Variants of a minibinder designed against the sulfurtransferase complex subunit TusC

The starting design is a helical minibinder of 64 residues that rests its first and third helices against TusC from Halomonadaceae. All structures and binding outcomes described here come from computation rather than measurement.

Target sequence: MTDVPPYHGDLLVILRHGPHGSSLLREGLDAALVAAAFGRDVSLLFMGEGISALVRDQQVGPLGQKGTAATLQMLEMYDIDRLLVDGEGLAGLGLAPRDLMLPVEVLDSSAMAVQPKVHRLVLTF

Starting design: SKEERKEKVIRPYLKRMLEGMKKEGPEAYAKYDNSKEMAEFTKDEYGVETEEELMKKIEKVLNQ

Predicted complex (target, then binder):
Amino acid sequence: MTDVPPYHGDLLVILRHGPHGSSLLREGLDAALVAAAFGRDVSLLFMGEGISALVRDQQVGPLGQKGTAATLQMLEMYDIDRLLVDGEGLAGLGLAPRDLMLPVEVLDSSAMAVQPKVHRLVLTF
Amino acid sequence: SKEERKEKVIRPYLKRMLEGMKKEGPEAYAKYDNSKEMAEFTKDEYGVETEEELMKKIEKVLNQ
């Protein structure tokens, strides 16, 4: 097991959808912002297509990063800095951590399995 | 800032939740997916046990 996060969080928001095709990414990011605004410790876990929300503009189509980039900047403003990425999902997309626009913690399978157990509430989008 | 966070994030969230509860009824609003989970989270935050109590609490907070 790689490093397990050092503390329990209040909310884990799992993001499985990219910025196109549905509103689910925005809904999940909004839920995270709300919880953080209430003063809760929030973690974001990007997996599946959700990882594409973090890809730098040069890695996606011309319109793929609009709106999402502004929302990701708000995460820092509201002290949401615990961004987790499913390592198998990242590799499956052919991406490396350097391809992402924000610093993340890349999780192996055992670290992935621990995350729901160390958060009081889990929401999946 | 804390006041900016409150005005930009929490108050609009509470307004949307209250609007949904009025439209669907508080118990029906809390029935669906992430609405249920967010309603439970917000009840815990305000120390209330029912959706009707939550609705009344939100109205009080929004009037402050």
């Amino acid at each position: 097991m790689t490093d397990v996060p050092p503390y329990h969080g209040d909310l884990l928001v799992i993001l499985r959808h990219g910025p196109h095709g549905s509103s689910l990414l925005r809904e999940g990011l909004d839920a995270a912002l709300v919880a953080a605004a209430f003063g809760r410790d929030v973690s974001l876990l990007f997996m599946g297509e959700g990882i594409s929300a973090l890809v730098r503009d040069q890695q996606v189509g011309p319109l793929g990063q609009k709106g999402t980039a502004a929302t990701l900047q708000m995460l820092e403003m509201y002290d949401i800095d615990r961004l987790l990425v499913d390592g198998e999902g990242l590799a499956g997309l052919g991406l490396a951590p350097r391809d992402l626009m924000l610093p993340v913690e890349v999780l192996d399978s055992s670290a992935m399995a621990v995350q729901p157990k160390v958060h009081r509430l889990v929401l999946t989008f | 800032s804390k006041e900016e966070r409150k005005e930009k994030v929490i108050r609009p969230y509470l307004k949307r939740m209250l609007e949904g509860m009025k439209k669907e009824g508080p118990e029906a609003y809390a029935k669906y997916d992430n609405s249920k989970e967010m309603a439970e989270f917000t009840k815990d935050e305000y120390g209330v046990e029912t959706e009707e109590e939550l609705m009344k609490k939100i109205e009080k907070v929004l009037n402050q």

On binder helix 1, Arg5, Val9, Ile10 and Tyr13 cover a largely hydrophobic patch formed by target Leu33, Val34, Ala37, Phe38 and Tyr78. Binder helix 3 extends from this patch to a target strand bearing Leu121, Leu123 and Phe125. Binder Asp44 forms salt bridges with target Arg40 and Arg120, and binder Glu45 also pairs with that Arg40. All mutations are in the binder, and each variant is built on, and compared with, the best design so far.

(1) Arg5→Lys changes a residue lying against target Ala37 and Tyr78, and Asn34→Leu changes one against target Phe125. Predicted affinity decreases sharply. The variant cannot be placed reliably on the target, so its contacts are unknown. Lysine keeps the charge, which suggests that the loss involves arginine's flat guanidinium group, asparagine's polar amide, or both.

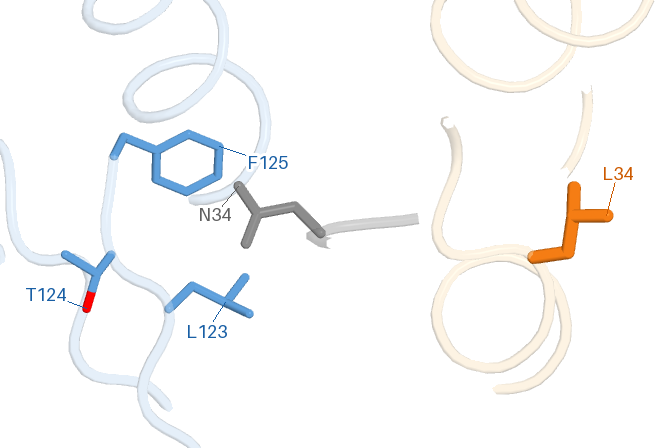
Asn34→Leu is overlaid on the earlier pose near target Leu123, Thr124 and Phe125, with the old side chain gray, the new one orange and target residues blue. Here and below, any dashes link polar atoms that lie close in one sampled model; some don't hold up in repeat predictions, and the text doesn't count them.

(2) Arg5→Trp replaces the same arginine beside target Ala37 and Tyr78, while Glu45→Trp replaces a residue that touches target Phe38 and pairs with target Arg40. The variant is far inferior by the score, and no dependable binding mode emerges. Tryptophan cannot form the salt bridge, and two bulky rings may be hard to accommodate.

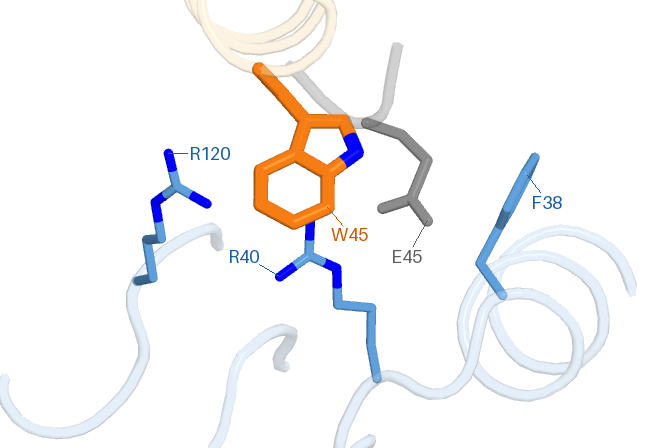
Glu45→Trp is overlaid on the earlier pose beside target Phe38, Arg40 and Arg120.

(3) Lys8→Arg alters a residue that only grazes target Tyr78, and Ile10→Leu alters one seated on target Ala37 and Phe38. The pair is predicted to weaken binding greatly, leaving the binder's position uncertain. Because Lys8 is peripheral, the changed branching at position 10 is the likelier cause, though it is not tested alone.

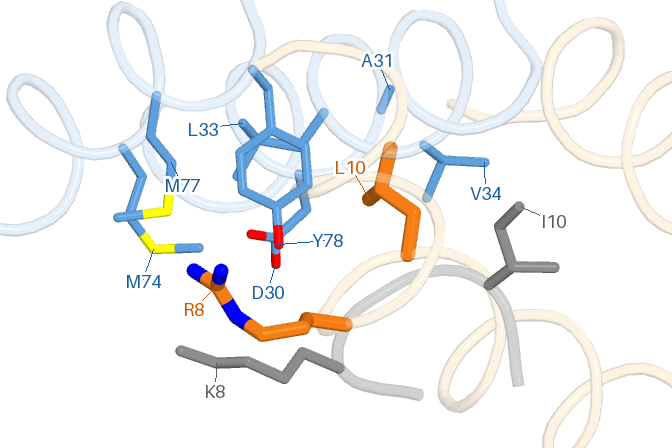
Ile10→Leu and Lys8→Arg appear on the earlier pose with target Leu33, Val34, Met74 and Tyr78.

(4) Arg5→Thr accompanies Ile10→Leu, at two positions that together cover target Ala37, Phe38 and Tyr78. Predicted affinity decreases, and the modelled complex is unreliable. Threonine probably lacks the reach of arginine, and leucine may fit its site less well than isoleucine.

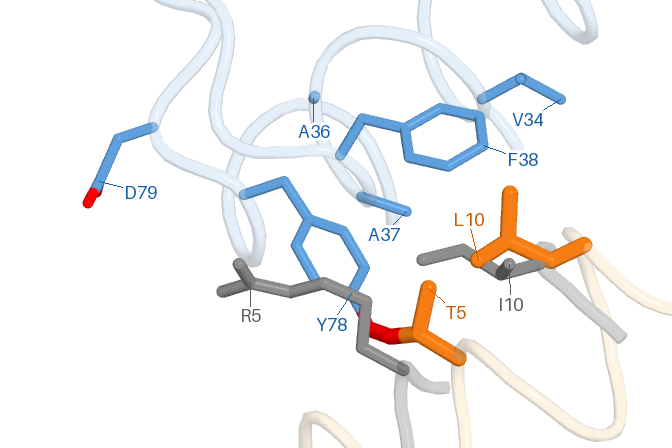
Arg5→Thr and Ile10→Leu are shown with target Ala37, Phe38, Tyr78 and Asp79.

(5) Val9→Tyr and Ile10→Tyr replace neighbours that between them contact target Leu33, Val34, Ala37, Phe38 and Tyr78. By the score, this variant is markedly inferior. It has no well-defined placement, possibly because two large phenolic rings hold helix 1 away from a surface that suits compact aliphatic side chains.

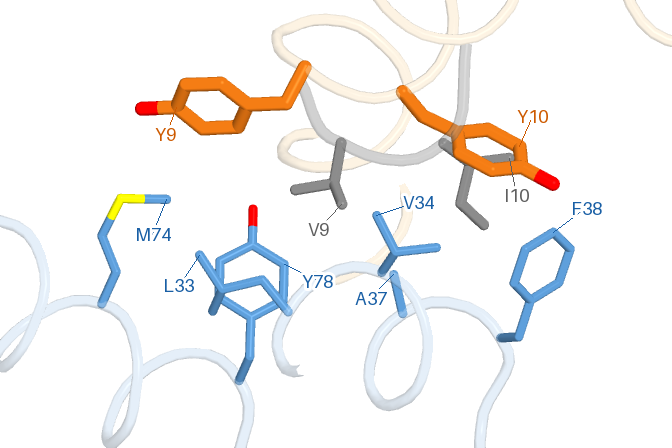
Val9→Tyr and Ile10→Tyr are laid onto the earlier pose among target Leu33, Val34, Ala37, Phe38 and Tyr78.

(6) Glu37→Val changes a residue resting on target Leu123, and Asp44→Glu lengthens the acid paired with target Arg40 and Arg120. Predicted affinity increases, and both mutations are carried forward. Binder Val37 touches target Leu121 as well as Leu123, while binder Glu44 keeps both salt bridges. A nonpolar side chain plausibly suits the two leucines better than a carboxylate, although either mutation could be responsible. Elsewhere, binder Lys6, Arg16 and Asn34 gain contacts with target Ala37, Asp30 (a salt bridge) and Leu123, respectively. Binder Val9 leaves target Ala37, and binder Phe41 and Tyr46 leave target Phe38.

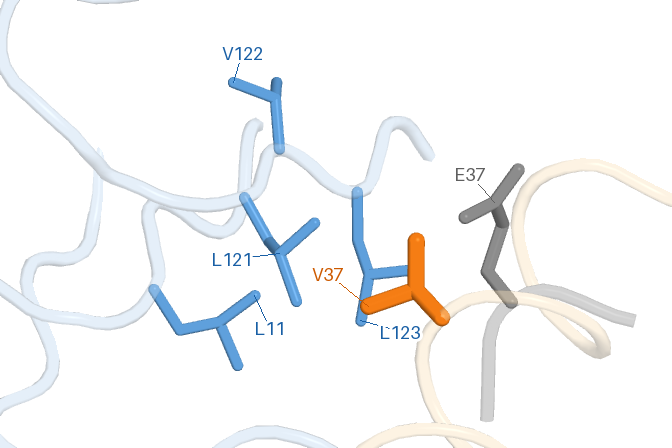
Glu37→Val is shown with target Leu11, Leu121, Val122 and Leu123.

(7) Met38→Ile replaces a side chain nestled among target Ala31, Val34 and Leu123, and Glu44→Pro replaces the partner of target Arg40 and Arg120. These mutations are predicted to weaken binding severely, and no trustworthy complex results. Proline removes the charge and lacks the backbone NH used in helical hydrogen bonding, so it may also distort helix 3.

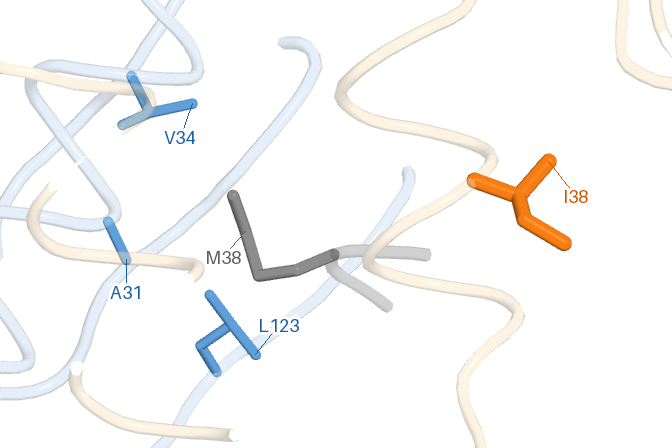
Met38→Ile is overlaid on the earlier pose with target Ala31, Val34 and Leu123.

(8) Lys6→Ile is combined with Asn34→His. The lysine touches target Ala37 and makes a backbone hydrogen bond to target Tyr78, while the asparagine lies against target Leu123 and Phe125 and hydrogen-bonds to the backbone of target Thr124. A large decrease in predicted affinity follows. New contacts cannot be assigned, but a histidine ring may be unable to reproduce the amide's bond to the strand.

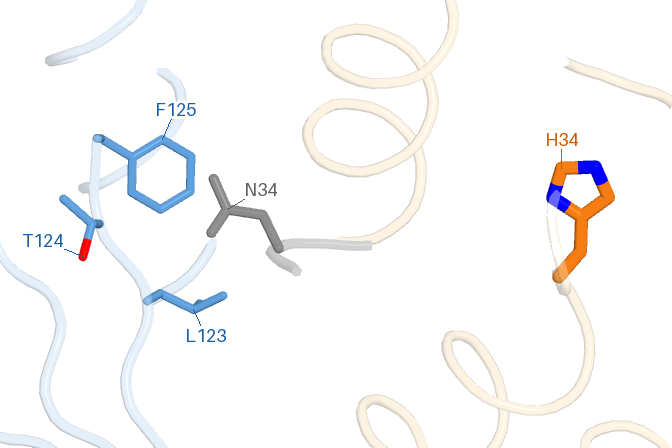
Asn34→His appears on the earlier pose beside target Leu123, Thr124 and Phe125.

(9) Glu44→Asp shortens the acid bridging target Arg40 and Arg120, and Ile58→Met changes a helix 4 residue with no consistent target contact. The result is much inferior by the score, with an unresolved binding mode. Aspartate makes both salt bridges in the starting design, so contacts alone do not explain this. Shorter reach or altered packing within the binder could contribute.

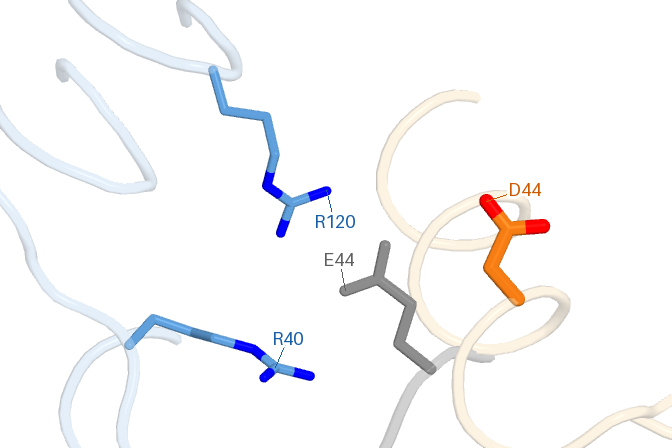
Glu44→Asp is laid onto the earlier pose with target Arg40 and Arg120.

(10) Ile10→Trp enlarges the residue on target Ala37 and Phe38, and Tyr13→Phe removes the hydroxyl from a ring touching target Val34. Predicted affinity decreases steeply, and the arrangement of the two chains is doubtful. Crowding by tryptophan is a reasonable explanation, though a role for the hydroxyl cannot be excluded.

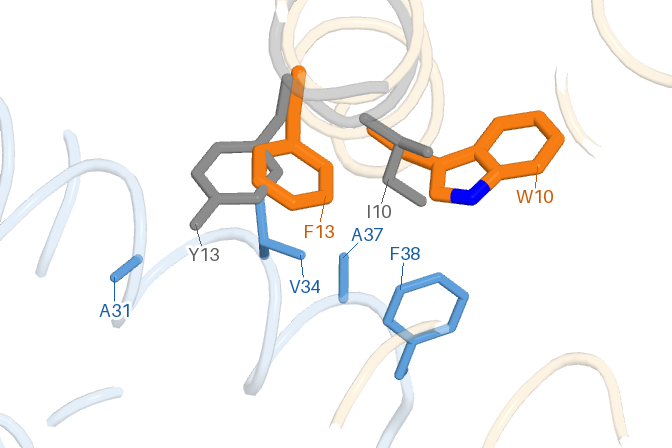
Ile10→Trp and Tyr13→Phe are shown with target Ala31, Val34, Ala37 and Phe38.

(11) Met38→Leu, at the site formed by target Ala31, Val34 and Leu123, is paired with Glu44→Pro, opposite target Arg40 and Arg120. The combination is predicted to weaken binding substantially and yields no credible placement. Proline is shared with variant 7 and could account for both results, so neither shows whether binder Met38 is replaceable.

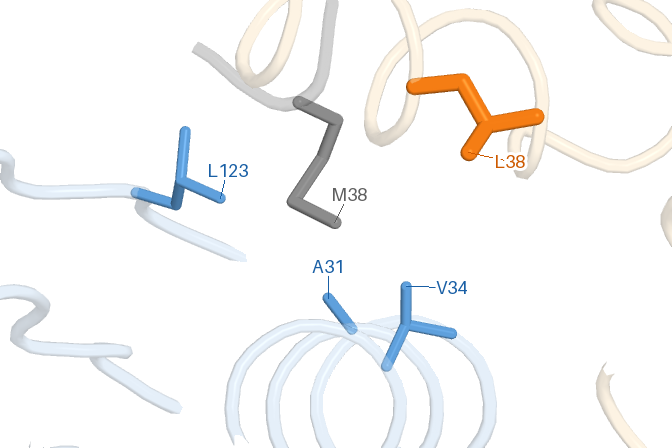
Met38→Leu is shown among target Ala31, Val34 and Leu123.

(12) Ile10→Val trims the side chain on target Ala37 and Phe38, and Glu45→Phe replaces another neighbour of that Phe38. This variant is far inferior by the score, and its interface cannot be modelled with confidence. Valine may leave a gap, while phenylalanine removes a negative charge near target Arg40.

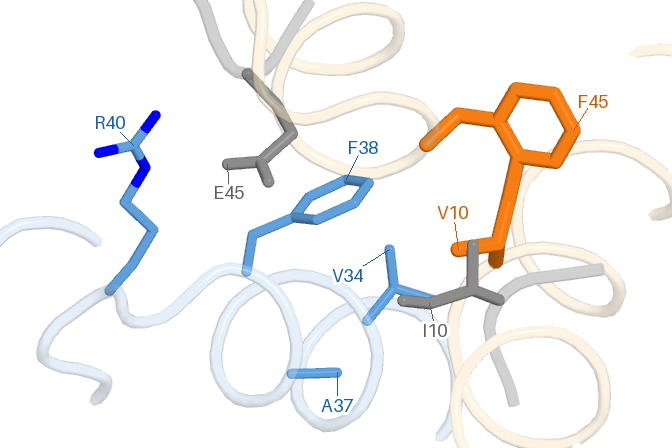
Ile10→Val and Glu45→Phe are overlaid on the earlier pose with target Val34, Ala37, Phe38 and Arg40.

(13) Lys6→Gln alters the residue contacting target Ala37 and Tyr78, and Met38→Val shortens the one reaching target Ala31, Val34 and Leu123. Predicted affinity decreases greatly, with no reliable bound orientation. Valine may be too short to span the target's helix and strand as methionine does, although the loss of the lysine could also matter.

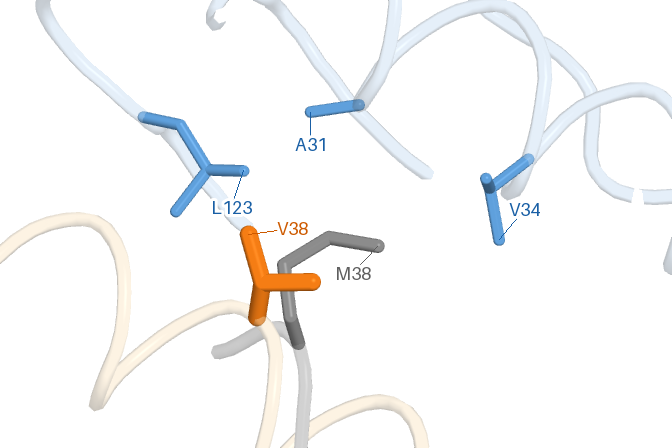
Met38→Val is shown with target Ala31, Val34 and Leu123.

(14) Pro26→Lys changes a helix 2 residue with no lasting target contact, and Asn34→Leu changes the one engaging target Leu123, Thr124 and Phe125. Together they are predicted to weaken binding considerably. The binder's placement is again uncertain. Like variants 1 and 8, this suggests a preference for the amide at binder position 34, but removing proline might also disturb the fold.

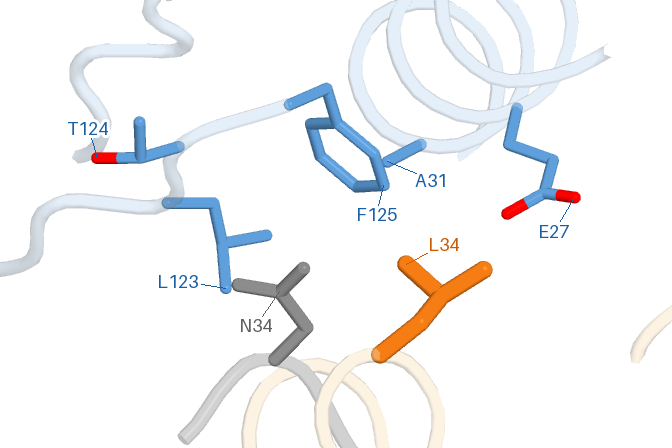
Asn34→Leu is shown with target Glu27, Ala31, Leu123, Thr124 and Phe125.

(15) Val9→Ile extends a residue on target Leu33 and Val34, and Phe41→Ile replaces a ring touching target Leu11, Ala35, Arg40 and Leu121. Predicted affinity increases greatly, and both mutations join those of variant 6 in the best design so far. Binder Ile9 keeps both contacts and adds target Tyr78. Binder Ile41 touches only target Leu11 and Leu121, and binder Tyr46 returns to target Phe38. The extra carbon at position 9 may fill a gap, and the smaller residue at 41 may let helix 3 settle, but their contributions are not separated.

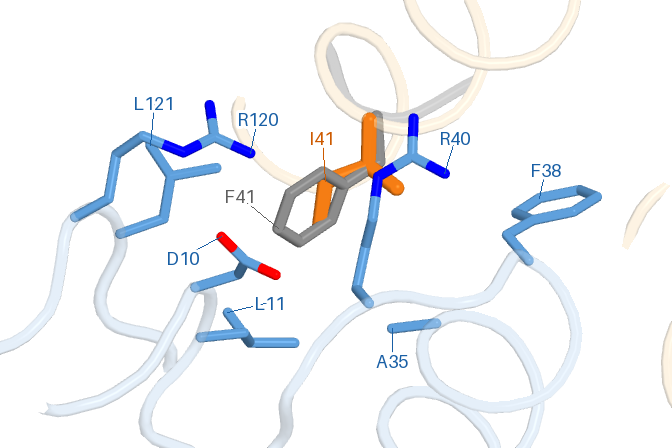
Phe41→Ile is shown with target Leu11, Ala35, Phe38, Arg40 and Leu121.

(16) Ile9→Tyr replaces the residue on target Leu33, Val34 and Tyr78, and Glu45→Met replaces one that now both touches target Phe38 and pairs with target Arg40. By the score, the variant is inferior by a wide margin. Binder Tyr9 exchanges target Val34 for Met74, and binder Met45 stays on target Phe38 without the salt bridge. The displaced packing, the missing charge pair, or both are probably responsible.

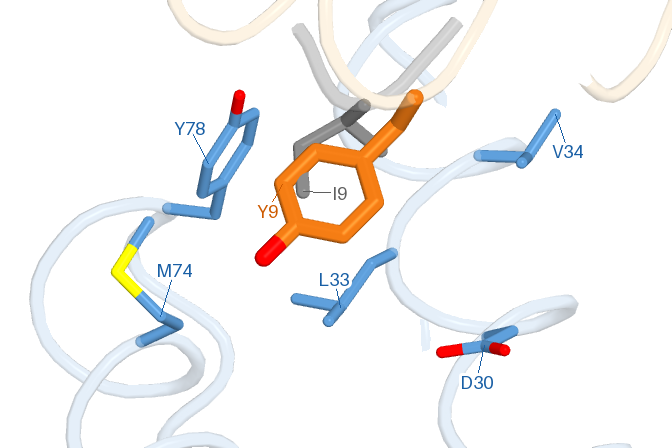
Ile9→Tyr is shown with target Asp30, Leu33, Val34, Met74 and Tyr78.

(17) Ile41→Tyr changes the side chain against target Leu11 and Leu121, and Glu45→Gln neutralizes the acid beside target Phe38 and Arg40. The pair is predicted to weaken binding sharply. Binder Tyr41 trades target Leu11 for Ala35, and binder Gln45 makes only a hydrogen bond to target Arg40. Binder Val37 also loses target Leu121, and binder Glu44 loses its salt bridge to target Arg120, suggesting that the larger ring shifts helix 3.

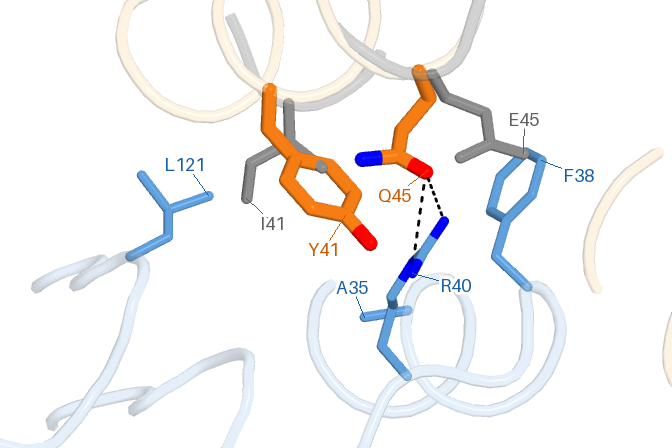
Ile41→Tyr and Glu45→Gln are shown with target Ala35, Phe38, Arg40 and Leu121, with the old binder laid onto the new pose.

(18) Ile10→Thr makes the residue on target Ala37 and Phe38 smaller and more polar, and Ile41→Phe restores the starting residue opposite target Leu11 and Leu121. Predicted affinity decreases markedly. Binder Thr10 retains only target Phe38, which binder Lys6 now also touches. Binder Phe41 adds target Asp10, Ala35 and Arg40, yet binder Glu45 loses its salt bridge and binder Tyr46 leaves target Phe38. The ring may gain contacts at its neighbours' expense, while threonine probably covers the hydrophobic patch less well.

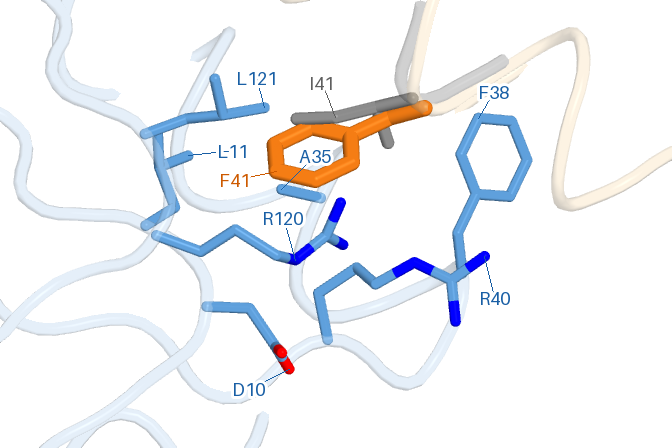
Ile41→Phe is shown with target Asp10, Leu11, Ala35, Phe38, Arg40 and Leu121.

The best design overall is variant 15, which carries Val9→Ile, Glu37→Val, Phe41→Ile and Asp44→Glu. It is far superior to the starting design by the score, and its interface is predicted with confidence.

Final design: SKEERKEKIIRPYLKRMLEGMKKEGPEAYAKYDNSKVMAEITKEEYGVETEEELMKKIEKVLNQ

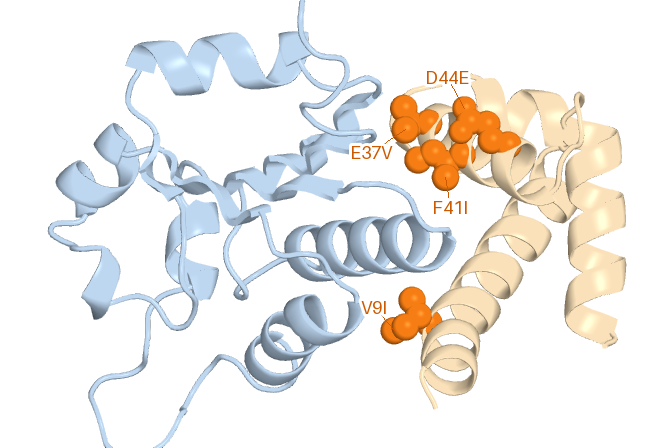
The whole final complex is shown with the target pale blue, the binder pale orange and the side chains that differ from the start as orange spheres.

Because mutations come in pairs, preferences at single positions remain inferences. On binder helix 1, the predictions favor medium-sized aliphatic side chains: Ile9 against target Leu33, Val34 and Tyr78, and Ile10 against target Ala37 and Phe38. Around them, binder Arg5 lies on target Met77 and Tyr78, binder Lys6 on target Ala37, and binder Tyr13 on target Val34. Binder Lys2 and Arg16 add salt bridges to target Asp79 and Asp30, respectively.

On binder helix 3, the predictions favor compact nonpolar Val37 and Ile41 over target Leu11, Leu121 and Leu123, with the longer binder Met38 spanning the target's helix and strand. They also favor specific polar partners: binder Asn34 for the backbone of target Thr124, and binder Glu44 and Glu45 for the charged patch at target Arg40 and Arg120. Binder Thr42, Glu45 and Tyr46 gather around target Phe38. The predictions disfavor aromatic rings at binder positions 9, 10 and 41, even conservative replacement of Ile10, loss of the Asn34 amide, proline at 44, and removal of the charge at 45.